User: The target is a DNA-binding helix-turn-helix protein: MKEKNYAKLRGRTIEKGMSQKDVAKQIGMSETTYSLKLNGRYPFKQSEMQKIINLLSIPVDEIGSYFFTQKV

The starting nanobody, numbered sequentially along its chain, is: QVQLQESGGGLVQPGGSLRLSCAASGSVSSIFGMGWYRQAPGKQRELVAAIYLGFLPAYADSVKGRFTISRDNAKNTVYLQMNSLKPEDTAVYYCTAFLTSSGEQYWGQGTQVTVSS

Here is the predicted structure of the unmutated complex.
């Protein structure tokens, strides 16, 4: 079951005063592609996760909760 | 999908050391991070240490300065060196892996660490 809406990531983006368009631009991705990934249509690549983590200053001990669902 | 196999747990006296190992197999090319969580009886599973590609390791405050996580990418193996062990470190230690291809976190079966005088 795929419930990837990235609620924490979306919340962090707002907290940093950025739009989805702003994030996409800063990480070198089209807004359309970023939206598809945020909606769970396609997975983020490792390099894309690294860029987002750095851009939004995500604490390293919270990376797991921002990007990954616990396997049941 | 990955399979995680922990080893290195056991019984040790306070002040002692143990080294945990966790080898990953299966879809290992998509592993973004690996780490260790622990669960003591009657408590929730808590982060001990994690290492993600491109970032310095993260540690729980209770283990900083005593535990060191390291990763051998060629072997897809993560290690936890545990020094200056205390009775409160007693728990089942679980290896975990974070896969970009699935967006999911996977768990090993766990290994018991007991620190007792």

How does it sit?

Advisor: All structures and binding effects here are computed, not measured. The binder's F32 in CDR1 and Y52 and F55 in CDR2 cover a largely helical target patch including M49, I53, V60 and I63. CDR3 runs along target T69 to K71, pairing backbone to backbone.

User: The first trial is Q105H. This CDR3 glutamine rests against target Q70 and makes backbone hydrogen bonds with target T69 and K71. What happens?

Advisor: The change is predicted to destabilize the complex greatly. Histidine keeps the backbone bonds but loses the Q70 contact, suggesting that glutamine's flexible side chain matters too.

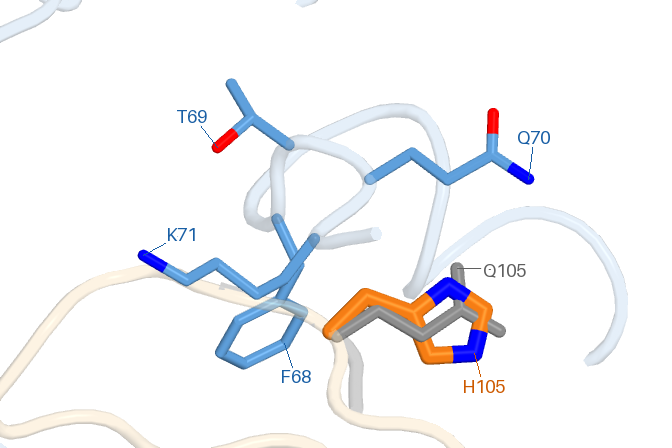
Q105H beside target T69, Q70 and K71, with the old side chain gray, the new orange and target residues blue. Each close-up shows one of several predicted models, with close polar atoms joined by dashes; the text counts only contacts that most of the models share.

User: What about L53T+T100L? L53's backbone bonds to target Q50, and T100 touches target Q46 and M49.

Advisor: Predicted stability is about unchanged, so the start stays. Those contacts persist and T53 reaches target Q46, but binder I31 loses its backbone bond to Q46. Gain and loss may cancel.

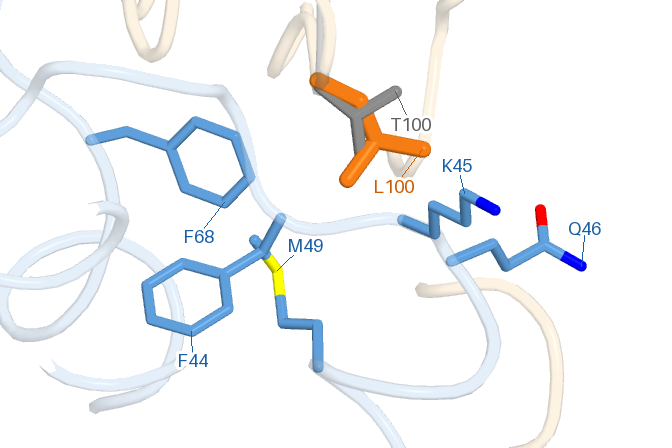
T100L near target Q46 and M49.

User: And L56N+E104L? L56 grazes target V60, while E104 forms a salt bridge with target K71.

Advisor: This pair is predicted to stabilize the complex and becomes the best design so far. N56 still only grazes V60, while L104 lies against target T69 and K71. Nonpolar contact may be worth more than an exposed salt bridge, though neither change is tested alone.

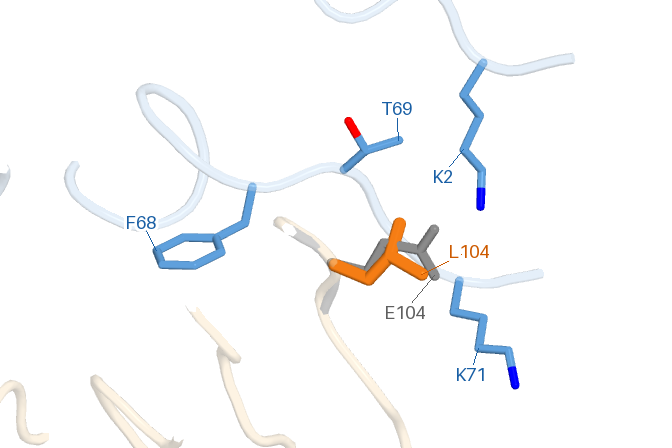
E104L beside target T69 and K71.

User: On that design, how does F32T+L99V fare? F32 nestles among target Q46, M49, Q50, I53 and F68; L99 just brushes that F68.

Advisor: It is predicted to destabilize the complex severely. T32 hydrogen-bonds to target Q46 and still touches F68, but loses M49, Q50 and I53. V99 remains peripheral, so the likely cause is that threonine cannot fill the ring's space.

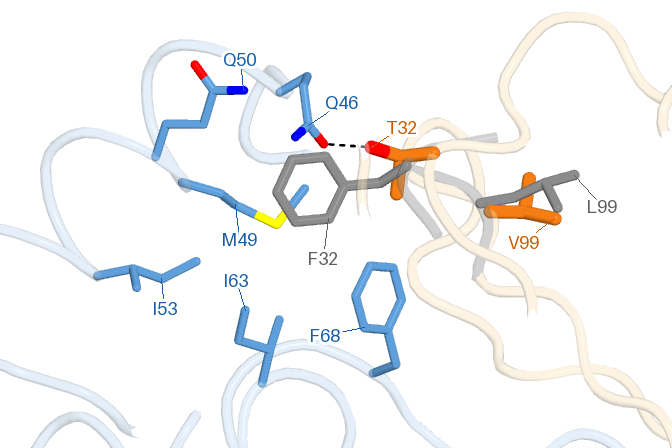
F32T+L99V near target M49, I53 and F68.

User: What of F32N+G103W? Besides that same ring, it replaces a CDR3 glycine whose backbone bonds to target K4 and T69.

Advisor: Strong destabilization is predicted, with no reliable placement of the binder to read contacts from. Asparagine may suit the nonpolar patch poorly, or tryptophan may crowd the loop.

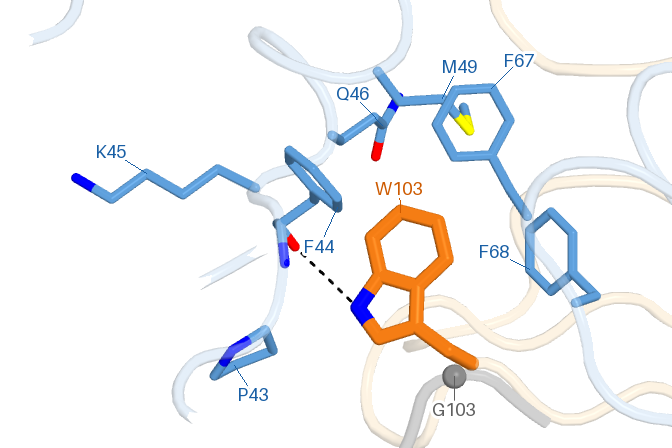
G103W near target P43, F44 and F67.

User: F32M+T100A alters two residues that both touch target Q46 and M49. What follows?

Advisor: The pair is predicted to destabilize the complex. M32 retains target Q46, M49 and F68 but misses Q50 and I53, and A100 lets go of M49. Both changes thin the packing, which probably explains the loss.

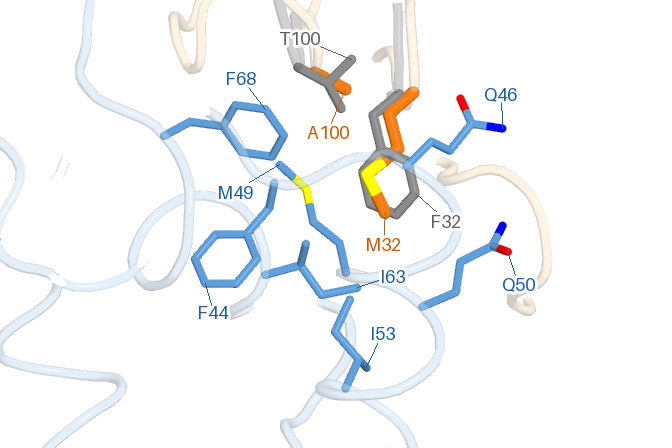
F32M+T100A near target Q46, M49 and I53.

User: And G54L+Y106N? G54 in CDR2 skims target Q50, and Y106 leans on target K71.

Advisor: The complex is predicted to be heavily destabilized. L54 adds little contact, and N106 has no lasting partner. Binder L104 and Q105 also lose their hold on K71, and L53 its bond to Q50. The tyrosine may brace the lysine, while the glycine may permit a needed backbone shape.

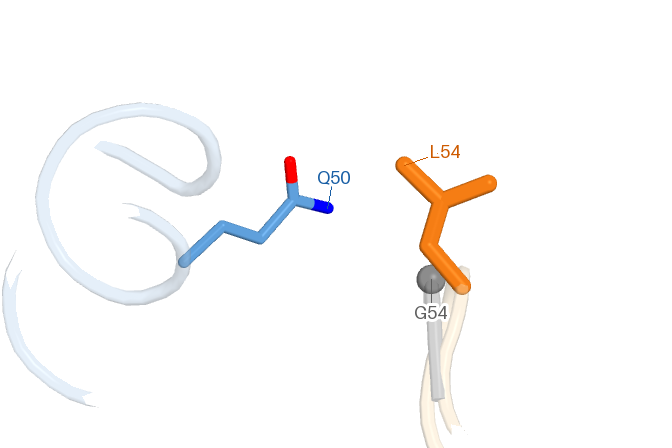
G54L beside target Q50.

User: How about S30D+T100I? S30 in CDR1 has only a glancing contact with target Q46, which T100 touches along with target M49.

Advisor: Predicted stability hardly moves. D30 makes no consistent contact, I100 keeps both of threonine's, and binder I31 loses its bond to Q46. Position 100 apparently does not need a hydroxyl.

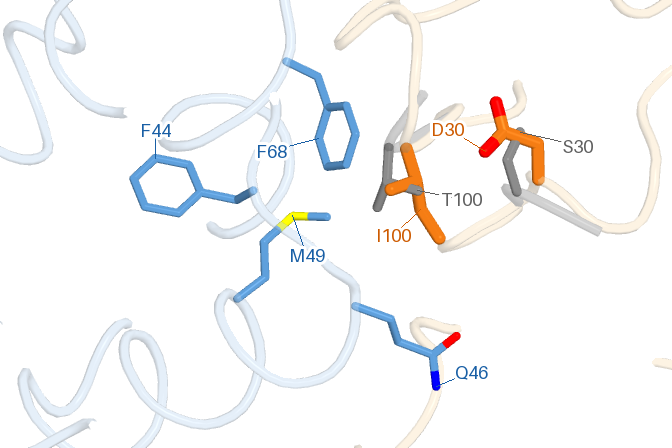
T100I+S30D near target Q46 and M49.

User: What does F98I+Y106E do? F98 in CDR3 covers target G64 and F68, and Y106 is the ring against target K71.

Advisor: It is predicted to destabilize the complex sharply, leaving no trustworthy pose. Glutamate could in principle pair with the lysine, but removing two aromatic surfaces probably costs more. Their separate shares are unknown.

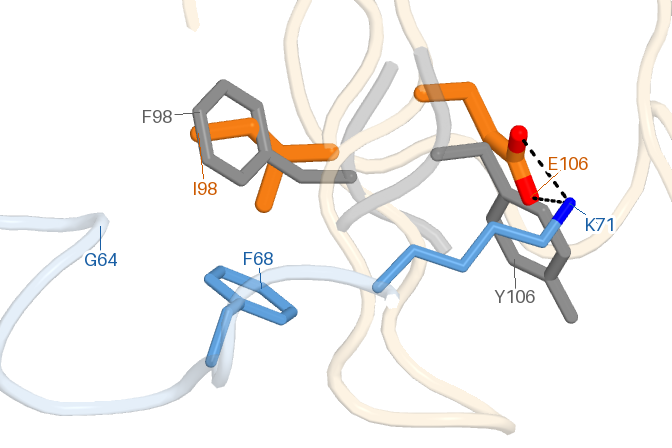
F98I+Y106E near target G64, F68 and K71.

User: Consider F32Y+L53V. F32 reaches target Q50 and I53, among others, and L53's backbone bonds to that Q50.

Advisor: A large destabilization is predicted. Y32 loses Q50 and I53, V53 loses the backbone bond, and binder I31 no longer bonds to target Q46. The extra hydroxyl may not fit this snug site, although valine could share the blame.

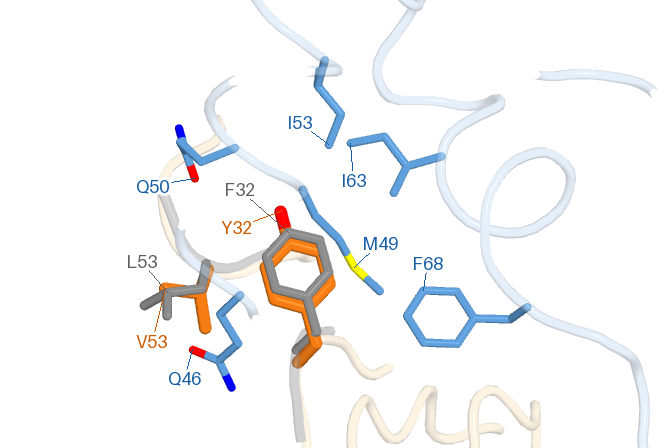
F32Y+L53V near target Q46, Q50 and I53.

User: And F98Y+L99V, where F98 lies over target G64 and F68, and L99 brushes F68?

Advisor: The complex is predicted to be about as stable as before, so the pair is not kept. Y98 preserves both contacts, V99 stays marginal, and binder T100 gains contact with target F68. This site seems to have room for a hydroxyl.

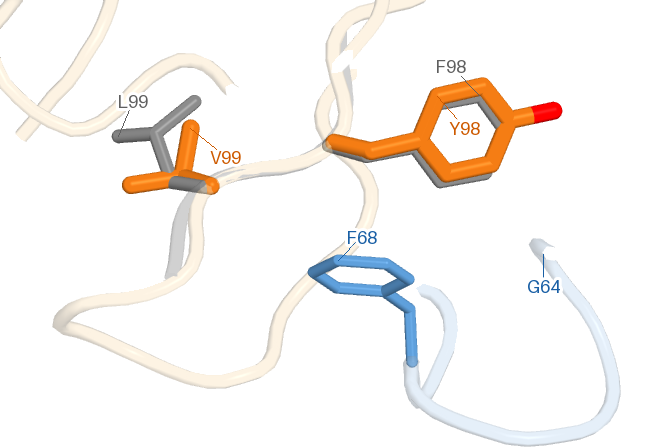
F98Y+L99V beside target G64 and F68.

User: What about G54A+A58V? G54 skims target Q50, and A58 in CDR2 sits against target V60 and D61.

Advisor: Together they are predicted to destabilize the complex. Neither larger side chain finds a new partner, and binder L53 loses its bond to Q50. That also happens with G54L, hinting that glycine lets the loop position this bond.

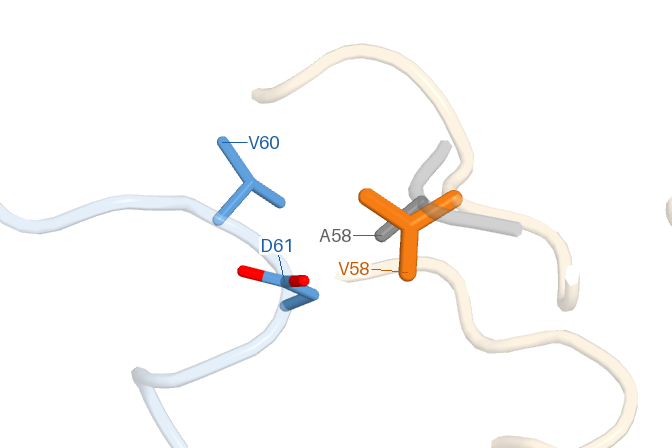
A58V against target V60 and D61.

User: How does L53Q+G103L turn out? Both old residues bond through their backbones, L53 to target Q50 and G103 to target K4 and T69.

Advisor: Destabilization is predicted here. Q53 keeps its bond. L103 keeps the T69 bond and touches target K4 and P43, but loses the hydrogen bond to K4. Bulk may strain the loop, though the contacts do not settle the cause.

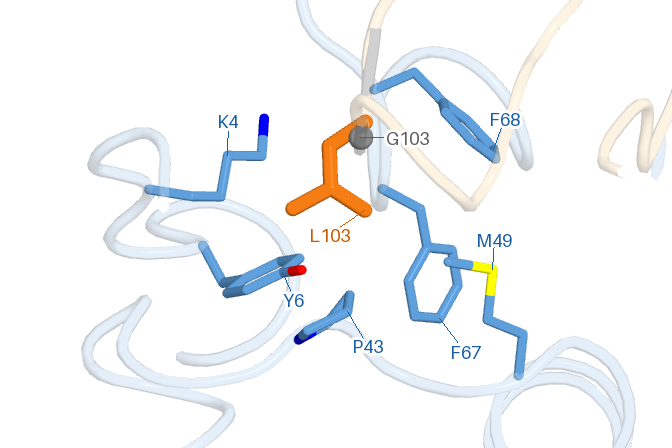
G103L near target K4 and P43.

User: And F55T+S101F? F55 spans target Q50, I53, N54, V60 and I63, while S101 in CDR3 hardly reaches target P43.

Advisor: This is predicted to destabilize the complex drastically, and no dependable pose emerges. Threonine probably cannot cover the ring's broad, largely nonpolar footprint, but F101 might also clash.

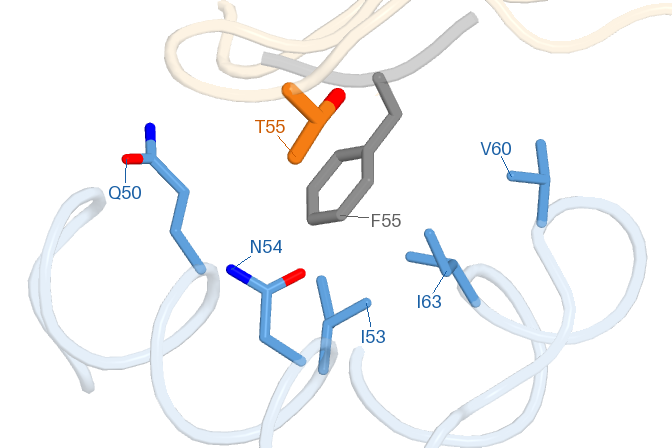
F55T near target I53, V60 and I63.

User: What does L53T do alone, replacing the leucine whose backbone bonds to target Q50?

Advisor: It is predicted to stabilize the complex, joining L56N+E104L in the best design so far. T53 keeps the bond and adds contact with target Q46, although binder I31 loses its Q46 bond and L104 its contact with target K71. A compact polar side chain may suit these two target glutamines. The earlier neutral trial included T100L and lacked L56N+E104L, and either difference could have masked the gain.

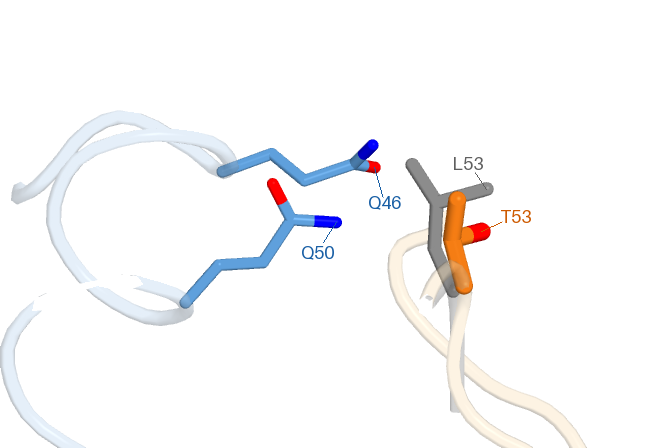
L53T beside target Q46 and Q50.

User: On that design, what about Y52F+F98Y? Y52 touches target V60 and I63 and hydrogen-bonds to the backbone of target G64; F98 covers that G64 and target F68.

Advisor: The swap is predicted to stabilize the complex and is kept. F52 gives up the hydrogen bond, while both rings retain their packing. Burying the hydroxyl at 52 may cost more than its bond repays. F98Y was neutral alongside L99V, which points toward Y52F without isolating it.

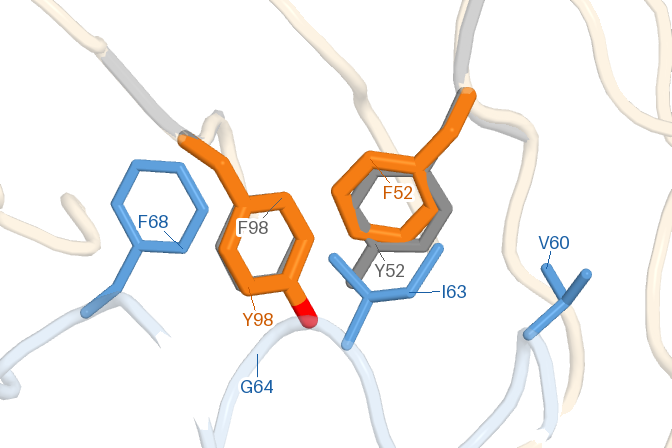
Y52F+F98Y near target V60, I63, G64 and F68.

User: Which design is best overall?

Advisor: It carries Y52F+L53T+L56N+F98Y+E104L and is predicted to form a far more stable complex than the start, with a confidently modelled interface: QVQLQESGGGLVQPGGSLRLSCAASGSVSSIFGMGWYRQAPGKQRELVAAIFTGFNPAYADSVKGRFTISRDNAKNTVYLQMNSLKPEDTAVYYCTAYLTSSGLQYWGQGTQVTVSS

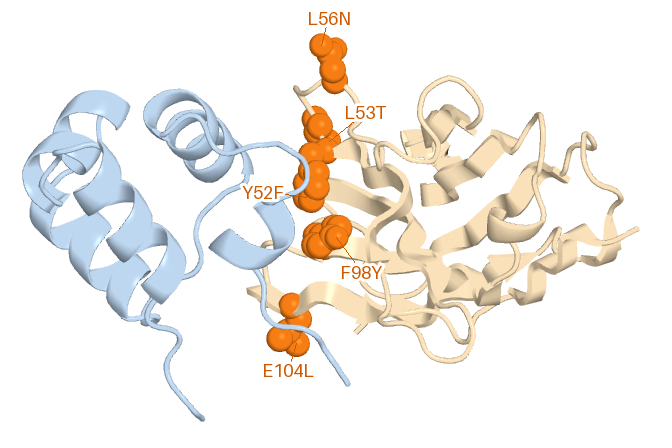
The final complex, with the target pale blue, the binder pale orange and changed side chains as orange spheres.

User: What does this target want from a binder?

Advisor: The predictions favor aromatic cover for its nonpolar patch: binder F32 against target M49, I53 and F68, F55 against target I53 and V60, F52 against target V60 and I63, and tyrosine or phenylalanine at 98 over target G64 and F68. Beside the patch, they favor binder T53 at target Q46 and Q50. Along target T69 to K71, they favor CDR3 backbone pairing, supported by binder L104, Q105 and Y106. Binder position 100 appears to accept threonine, leucine or isoleucine.

They argue against histidine at binder 105 and, on evidence from paired changes only, against replacing F32, removing the rings at 55, 98 or 106, or enlarging G54, A58 or G103.